Interviewer: The target is a bacterial PAC domain-containing protein: MLFDKMSADMVKALIETIPAEITVIDANDEVVGWNKHETRVFRRPMTAMGMNFRQCHPQKSLDLVERLVGELKAGTRDKATFWIDLEVVKGEPKHKMLIEFYALRDDKGNYLGCLEFTQDVQEIRELQGQRRLMD

The starting antibody Fv is: VH: QVQLKQSGAELVRPGASVKLSCKASGYTFTYYIINWLKKRPGQGLEWIARINPNSGNVYYNENFKDKATLTAEKSSSNVYMQLSSLTSEDSAVYFCAREDFSTDPSEGFQLRVWGTGTTVTVSS VL: DIVMTQSQKFMSTSGGDRVSITCKTSQNVYEFVAWFQQKPGQSPKLLIYSASNRATGVSDRFTGSGSGTEFIFTISYAQSEDLADYFCHQWESLTQTFGAGTKLELK

Here is the predicted structure of the unmutated complex.
């Protein structure tokens, strides 16, 4: 397999280094892990471990969450993308936060769970021109 | 209306076991973790354990792992806590409480919904 | 286990005064502290969550502040219905813990 040489420490470092906030939800719709525990914008206490994905949402959005989970499991959807404006630093201008959900599937296409992938894209939106490596 | 209704007071003898119930209503039972907590007079609340009613998975406070056993019954929307080998130290009010948590940072984690409590009295 | 220390077991009020209760934690709990009110024979009532957010329906007389290892709960104008036990709660760790409580009494 392509990843047979990666130790557990290497995998942990890779996940912690990715410039995004990652949360992993298993096939039973439960939170099983996240990166950047101490530094993330959408902070998660350790008590979030094992919570149902639906538990983490207001009652009013449950219908949308049910639809999303159902489509990911059925294979009729592989991802969902949305974005919000968030006050990342109190009293400062809001940042655009891009939030995505991805189905996680094994080599046979079986649903393993869901990846929540969140990025602060404010600086990305402001990039101009080109910058080459080491410029 | 989200509610947790707890079973009535228990008077039991030392060495016995008791099974307390917490009935959930007004929401989808399997979606929310339920906690059990102990309150004795003059002492702070103690967290006992939490159960995910969908999977039945329980995480116990180490101090209670040999005292308490949590189970859930999906068909009746009940969570149960059995207390074994009762002593006078087990005389307390026991609460169940539902965990609320939101990905919206303004909502956070809340123990907002509590049961009414069940008083257990262990007497010789 | 994360120890939650409320240094005052009792506090007195003559009504209309400002009351502040401090909760210190043995480890960093970030903002993951809540404050509860409990009256005799009643269930705990959530007042403050995530250190500084008031729960729905809670009077603006109740405020919370702090982060990390020190948290403060304040009643700006104590009233007779505020006579109760008040305790802090951390929910950072899987083994949740509580302060021993501070009883607010009439002077």
């Amino acid at each position: 397999m392509l990843f047979d040489k990666m130790s557990a420490d290497m995998v942990k470092a890779l996940i912690e280094t990715i410039p995004a906030e990652i949360t992993v939800i298993d096939a039973n719709d439960e939170v099983v892990g996240w990166n950047k525990h101490e530094t993330r914008v959408f902070r998660r206490p350790m008590t979030a471990m094992g919570m149902n994905f639906r538990q983490c949402h207001p009652q009013k959005s449950l219908d949308l969450v049910e639809r999303l989970v159902g489509e990911l499991k059925a294979g009729t959807r592989d991802k969902a993308t949305f974005w919000i404006d968030l006050e990342v630093v109190k009293g400062e201008p809001k940042h655009k936060m891009l939030i995505e959900f991805y189905a996680l599937r094994d080599d046979k296409g079986n649903y393993l769970g869901c990846l929540e992938f969140t990025q602060d894209v404010q600086e990305i939106r402001e990039l101009q021109g080109q910058r080459r490596l080491m410029d | 209306q989200v509610q947790l209704k707890q079973s009535g007071a228990e008077l039991v003898r030392p060495g016995a076991s008791v099974k307390l119930s917490c009935k959930a209503s007004g929401y989808t039972f399997t979606y929310y973790i339920i906690n059990w907590l102990k309150k004795r007079p003059g002492q702070g609340l103690e967290w006992i354990a939490r159960i995910n009613p969908n999977s039945g998975n329980v995480y116990y406070n180490e101090n209670f792992k040999d005292k308490a056993t949590l189970t859930a019954e999906k068909s009746s929307s009940n969570v149960y806590m059995q207390l074994s080998s009762l002593t006078s130290e087990d005389s307390a009010v026991y609460f169940c409480a539902r965990e609320d948590f939101s990905t919206d940072p303004s909502e956070g984690f809340q123990l907002r919904v509590w049961g009414t409590g069940t008083t257990v009295t262990v007497s010789s | 286990d994360i120890v939650m220390t409320q240094s005052q077991k009792f506090m007195s009020t003559s009504g209309g005064d400002r009351v502040s209760i401090t909760c210190k934690t043995s480890q960093n709990v970030y903002e993951f502290v809540a404050w509860f009110q409990q009256k005799p024979g009643q269930s705990p009532k959530l007042l403050i969550y995530s250190a500084s957010n008031r729960a729905t329906g809670v009077s603006d007389r109740f405020t919370g502040s702090g982060s990390g290892t020190e948290f403060i709960f304040t009643i700006s104008y104590a009233q007779s219905e505020d006579l109760a036990d008040y305790f802090c709660h951390q929910w950072e760790s899987l083994t949740q813990t509580f302060g021993a409580g501070t009883k607010l009494e009439l002077k």

Where do they meet?

Designer: Mainly along target residues 42 to 58, where F42, P45, M46 and M51 offer nonpolar surface among polar neighbours. HC and LC mark the antibody's heavy and light chains, each numbered sequentially; unprefixed residues are the target's. All structures and binding effects here are a prediction model's presumably reasonable guesses, not measurements.

Interviewer: HC I33 rests on M51, and HC F109 grazes T47. True or false: HC I33L with HC F109W would favor binding.

Designer: True, as predicted, so this mutant becomes the incumbent, the design we build on. Leucine keeps M51, tryptophan grazes T47 and M51, and HC CDR3 reaches P58. Extra packing may help, but neither substitution is isolated.

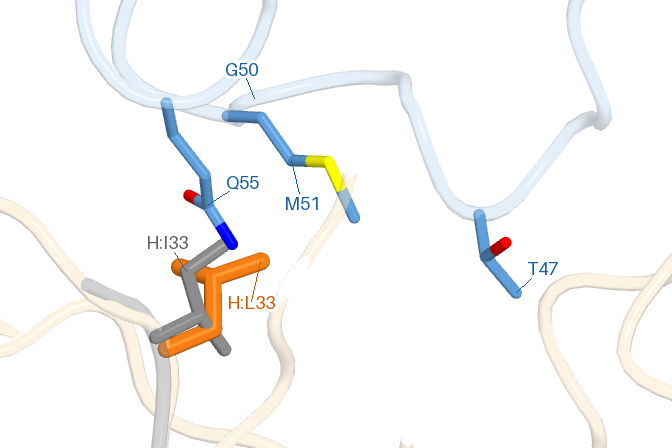
HC I33L near M51 and Q55, with the old side chain gray, the new orange and target residues blue. The close-ups each come from a single predicted structure, whose polar contacts are dashed; the text counts only contacts that most of the models share.

Interviewer: HC N54 skims N28 and E30, LC F32 covers R43 through P45, and LC S93 brushes M46 and T47. Does combining HC N54H, LC F32P and LC S93R retain, exceed or fall short of the incumbent's binding?

Designer: It is predicted to fall far short, with no reliable placement on the target. Losing the aromatic ring to proline is one possible cause.

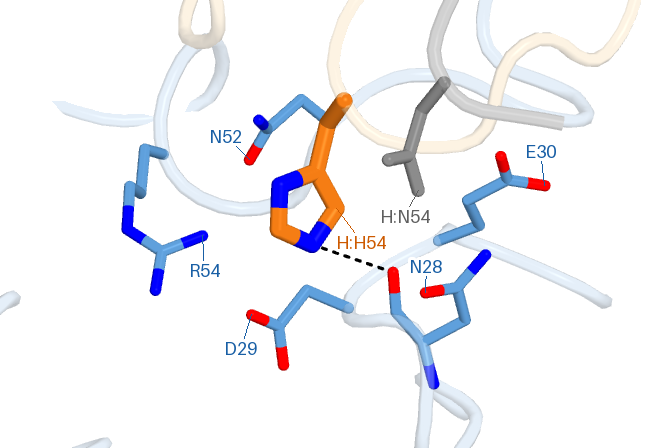
HC N54H near N28 and E30.

Interviewer: HC Q110 has no stable target contact. Does HC Q110F hold on as well?

Designer: Yes, even better in the model, and it is kept. Phenylalanine makes no stable contact either, so contacts don't explain the gain.

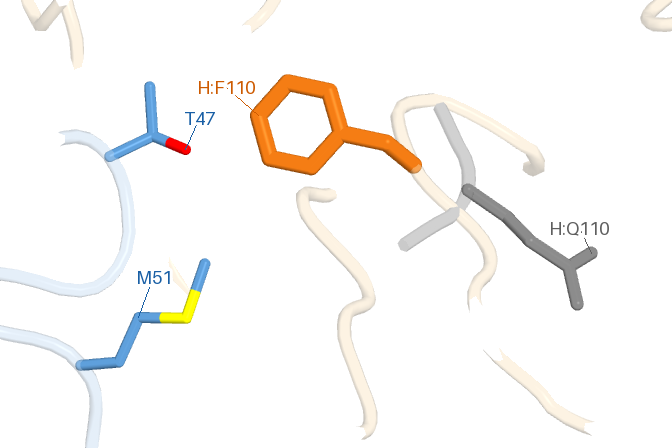
HC Q110F with T47 and M51.

Interviewer: HC S55 also lacks a steady partner. Will HC S55R engage the target more strongly?

Designer: No, less strongly by prediction. Arginine lies against N28, perhaps leaving its charge uncompensated.

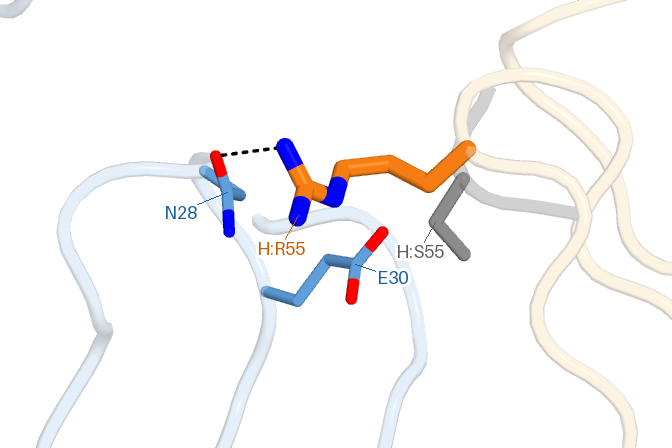
HC S55R near N28 and E30.

Interviewer: HC E99 touches M51 and LC W91 touches P45; their backbones hydrogen-bond to Q55 and T47, respectively. True or false: HC E99L with LC W91Y would favor binding.

Designer: True in the model, and both carry forward. Tyrosine preserves the contacts. Leucine disengages, but HC D100 bonds to Q55 and HC F101 adds T47 and A48, suggesting the loop settles better.

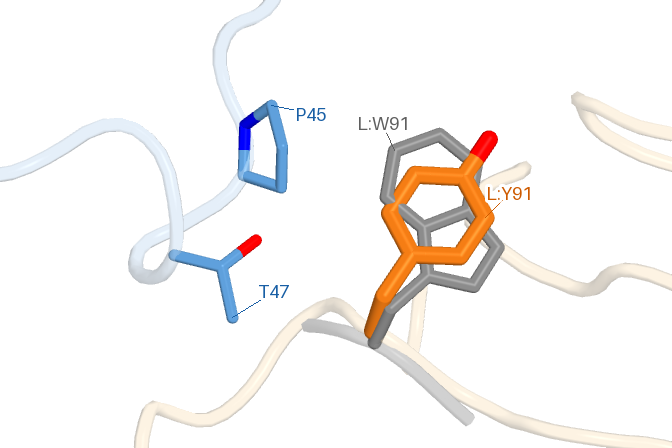
LC W91Y beside P45 and T47.

Interviewer: HC D100 holds Q55, HC P105 meets F42, and LC Y91 meets P45 and T47. Does combining HC D100A, HC P105K and LC Y91H match, exceed or trail the incumbent?

Designer: Predicted binding matches, and ties leave the incumbent in place. Of those contacts only the T47 bond survives, but new packing by HC L99 and HC W109 may compensate.

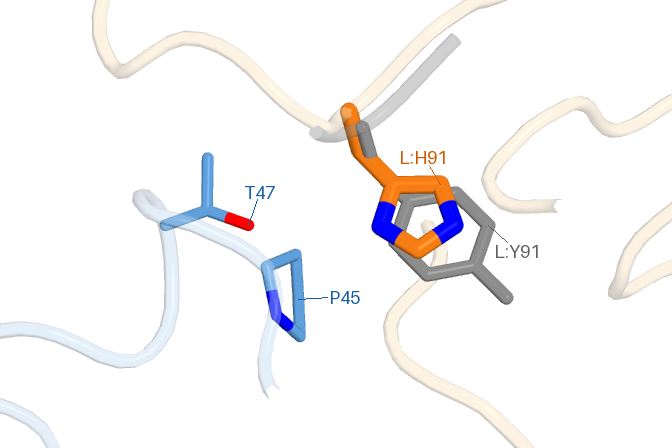
LC Y91H beside P45 and T47.

Interviewer: HC F101 nestles among P45, T47, A48 and M51. Does HC F101L still hold on as well?

Designer: Yes, just as well by prediction. Leucine loses T47 but adds a backbone bond to Q55, so a nonaromatic hydrophobe may suffice.

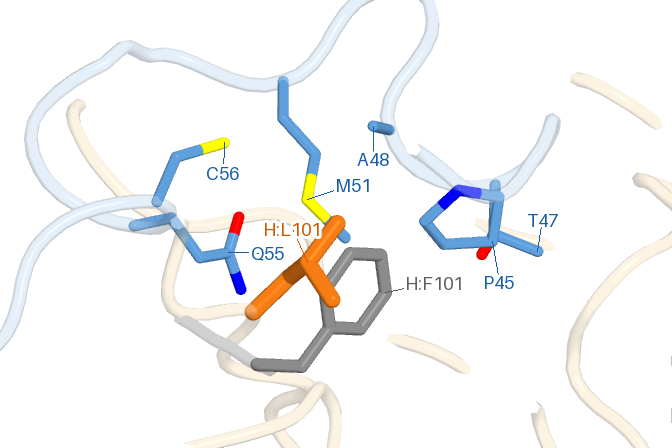
HC F101L among P45, T47, A48 and M51.

Interviewer: Neither HC S55 nor HC N57 has a lasting contact. Will HC S55R with HC N57D strengthen engagement?

Designer: No, expected binding is about the same. Arginine now forms a salt bridge with E30, while aspartate finds no target partner. The cost of shedding water may offset the attraction.

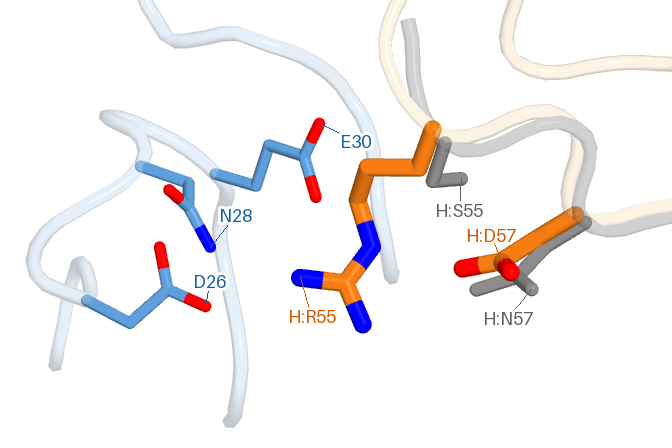
HC S55R and HC N57D with N28 and E30.

Interviewer: HC V58 has no consistent contact either. True or false: HC V58T would favor binding.

Designer: False; predicted binding is unaffected. Threonine is similar in shape and also stays off the target, which probably explains it.

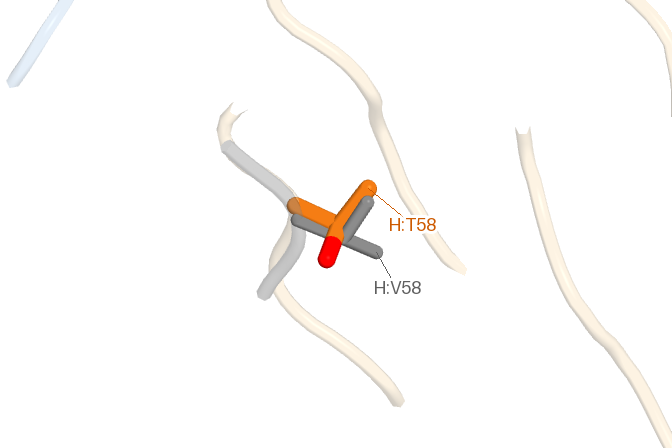
HC V58T, with no target residue close enough to draw.

Interviewer: HC G108 likewise lacks a partner. Does HC G108P with HC S55R and HC V58T retain, exceed or fall short of the incumbent's binding?

Designer: It exceeds it in the model, and all three are kept. Arginine pairs with E30, HC L99 and HC F101 gain backbone bonds to Q55, and HC P105 reaches L86. Neither threonine nor the new proline settles on the target. Proline may stiffen HC CDR3 usefully, though no mutant isolates it.

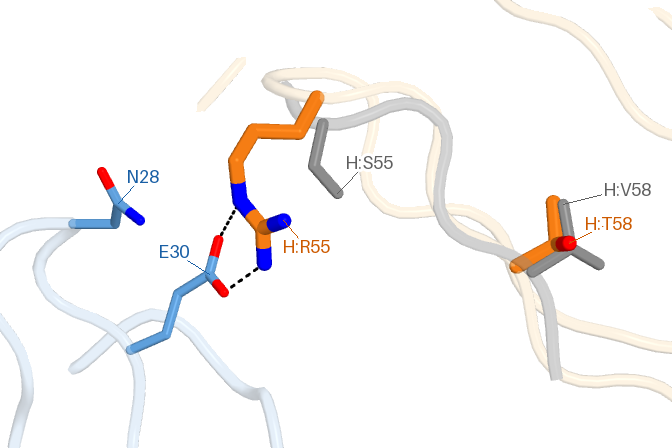
HC S55R and HC V58T with N28 and E30.

Interviewer: HC R50 bonds to the backbones of T47 and M49, while HC S106 grazes I84 and L86. Does HC R50K with HC S106P hold on as well?

Designer: No, its predicted hold is far weaker. Lysine keeps those bonds and proline meets F42, but the antibody shifts and HC L33 loses Q55. Either shorter reach or a constrained loop could be responsible.

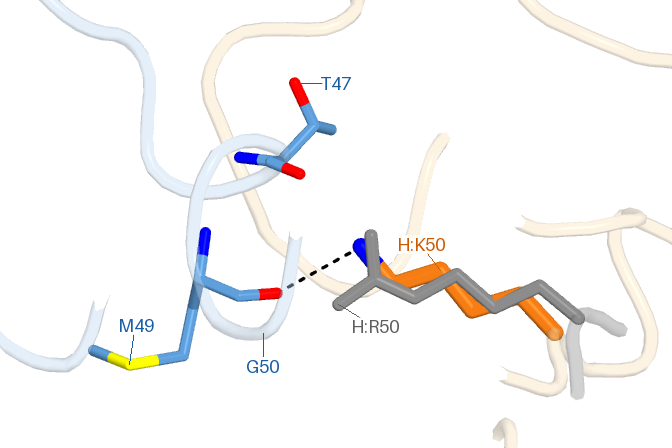
HC R50K beside T47, M49 and G50.

Interviewer: HC F101 has its nonpolar patch and Q55 bond, and LC F32 spans R43 through P45. Will HC F101P with LC F32V engage more strongly?

Designer: No, far less strongly in the model. Proline keeps only M51, and valine only P45. Both are smaller, and proline lacks a backbone NH, so lost packing and hydrogen bonding probably contribute.

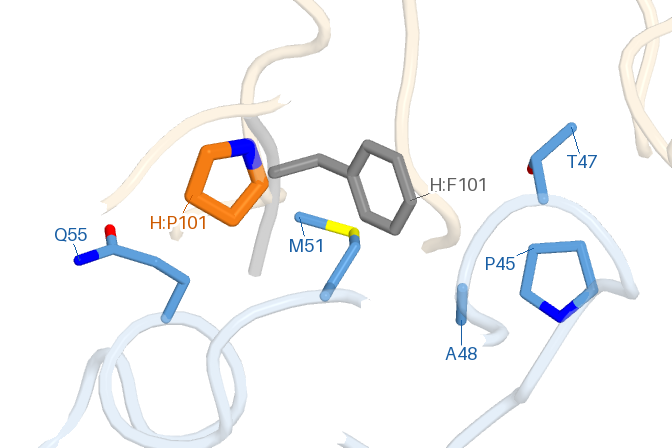
HC F101P with P45, M51 and Q55.

Interviewer: Take those same positions plus HC L99, whose backbone bonds to Q55. True or false: HC L99M, HC F101H and LC F32L together would favor binding.

Designer: False; they are predicted to disfavor it. Methionine adds T47 and M51, but histidine moves to C56 through P58, and leucine loses R44. The nonpolar patch may suit histidine poorly.

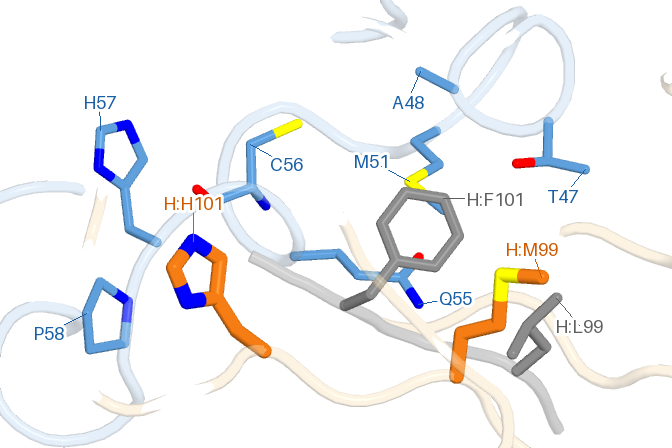
HC F101H and HC L99M with T47, M51 and C56 through P58.

Interviewer: HC D104 leans on F42. Does HC D104P match, exceed or trail the incumbent?

Designer: It trails in predicted binding. Proline keeps F42 and adds a backbone bond to R44, but HC L33 and HC L99 lose contacts with Q55, perhaps because the loop is reshaped.

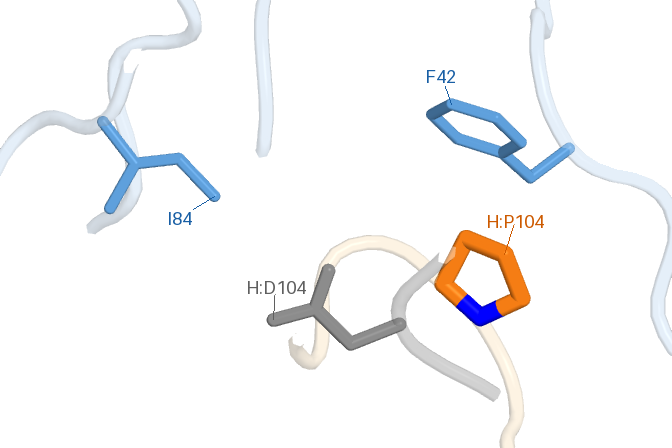
HC D104P near F42 and I84.

Interviewer: HC S106 skims I84 and L86, and HC W109 now covers C56 through P58. Does HC S106T with HC W109F hold on as well?

Designer: Yes, just as well in the model. Both preserve their contacts, so the smaller ring seems sufficient.

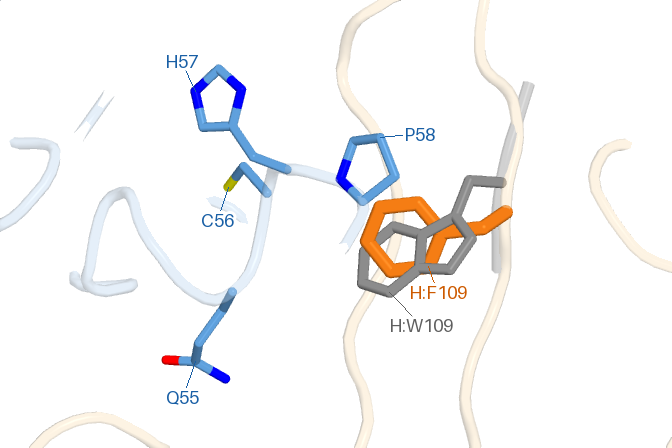
HC W109F beside C56, H57 and P58.

Interviewer: LC L94 sits against M46. Will LC L94A engage more strongly?

Designer: No, about as strongly by prediction. Alanine only brushes M46 and T47, but a new backbone bond from LC S93 to T47 may compensate.

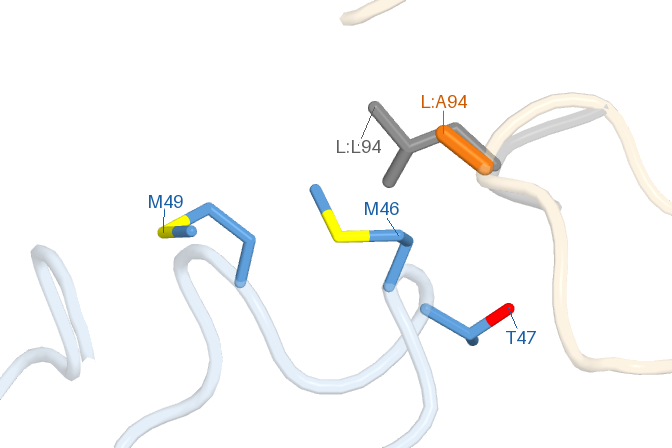
LC L94A near M46 and T47.

Interviewer: HC Y31 lies on R54, and LC Y30 on H37, E38 and R43. True or false: HC Y31L with LC Y30Q would favor binding.

Designer: False; expected binding weakens. Leucine keeps R54, glutamine merely grazes R43, and HC L33 loses Q55. Lost aromatic surface may matter, though the two effects can't be separated.

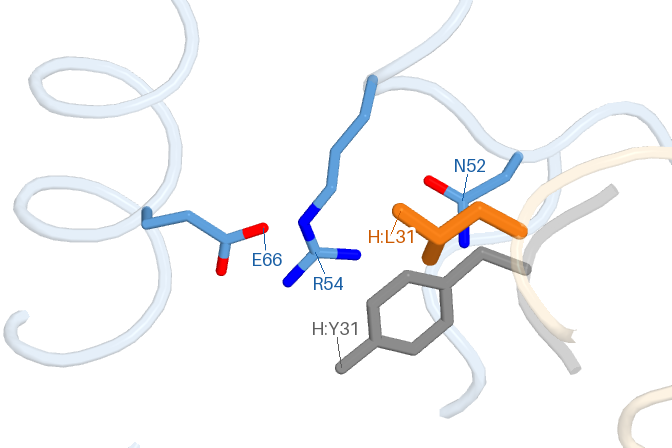
HC Y31L near R54 and E66.

Interviewer: Which design comes out best?

Designer: The incumbent, predicted to bind far better than the start. It carries HC I33L, HC S55R, HC V58T, HC E99L, HC G108P, HC F109W, HC Q110F and LC W91Y: VH: QVQLKQSGAELVRPGASVKLSCKASGYTFTYYLINWLKKRPGQGLEWIARINPNRGNTYYNENFKDKATLTAEKSSSNVYMQLSSLTSEDSAVYFCARLDFSTDPSEPWFLRVWGTGTTVTVSS VL: DIVMTQSQKFMSTSGGDRVSITCKTSQNVYEFVAWFQQKPGQSPKLLIYSASNRATGVSDRFTGSGSGTEFIFTISYAQSEDLADYFCHQYESLTQTFGAGTKLELK

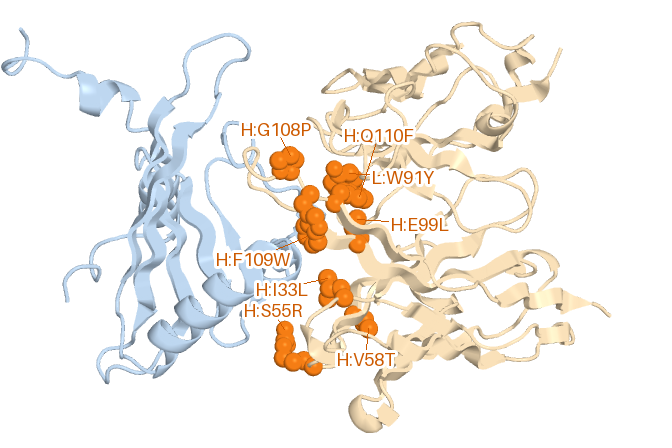
The final complex, with the target pale blue, the binder pale orange and substituted side chains as orange spheres.

Interviewer: What does this target want from a binder?

Designer: The predictions favor a hydrophobic centre, with phenylalanine or leucine at HC 101 against P45, A48 and M51. Around it they favor aromatic rings: LC 30 and LC 32 over R43, LC 91 on P45, and HC 109 along C56 through P58.

The favored polar contacts run from HC R50 and LC E92 to the backbone around T47, and from HC L33 and HC CDR3 to Q55, where several weaker mutants lose contact. Arginine at HC 55 can pair with E30, but its value depends on context.

The predictions argue against proline at HC 104, against pairing HC R50K with HC S106P, and against combinations that strip the rings from LC 30 or LC 32. Proline at HC 108 belongs to a favored combination, so loop stiffening needs judging position by position.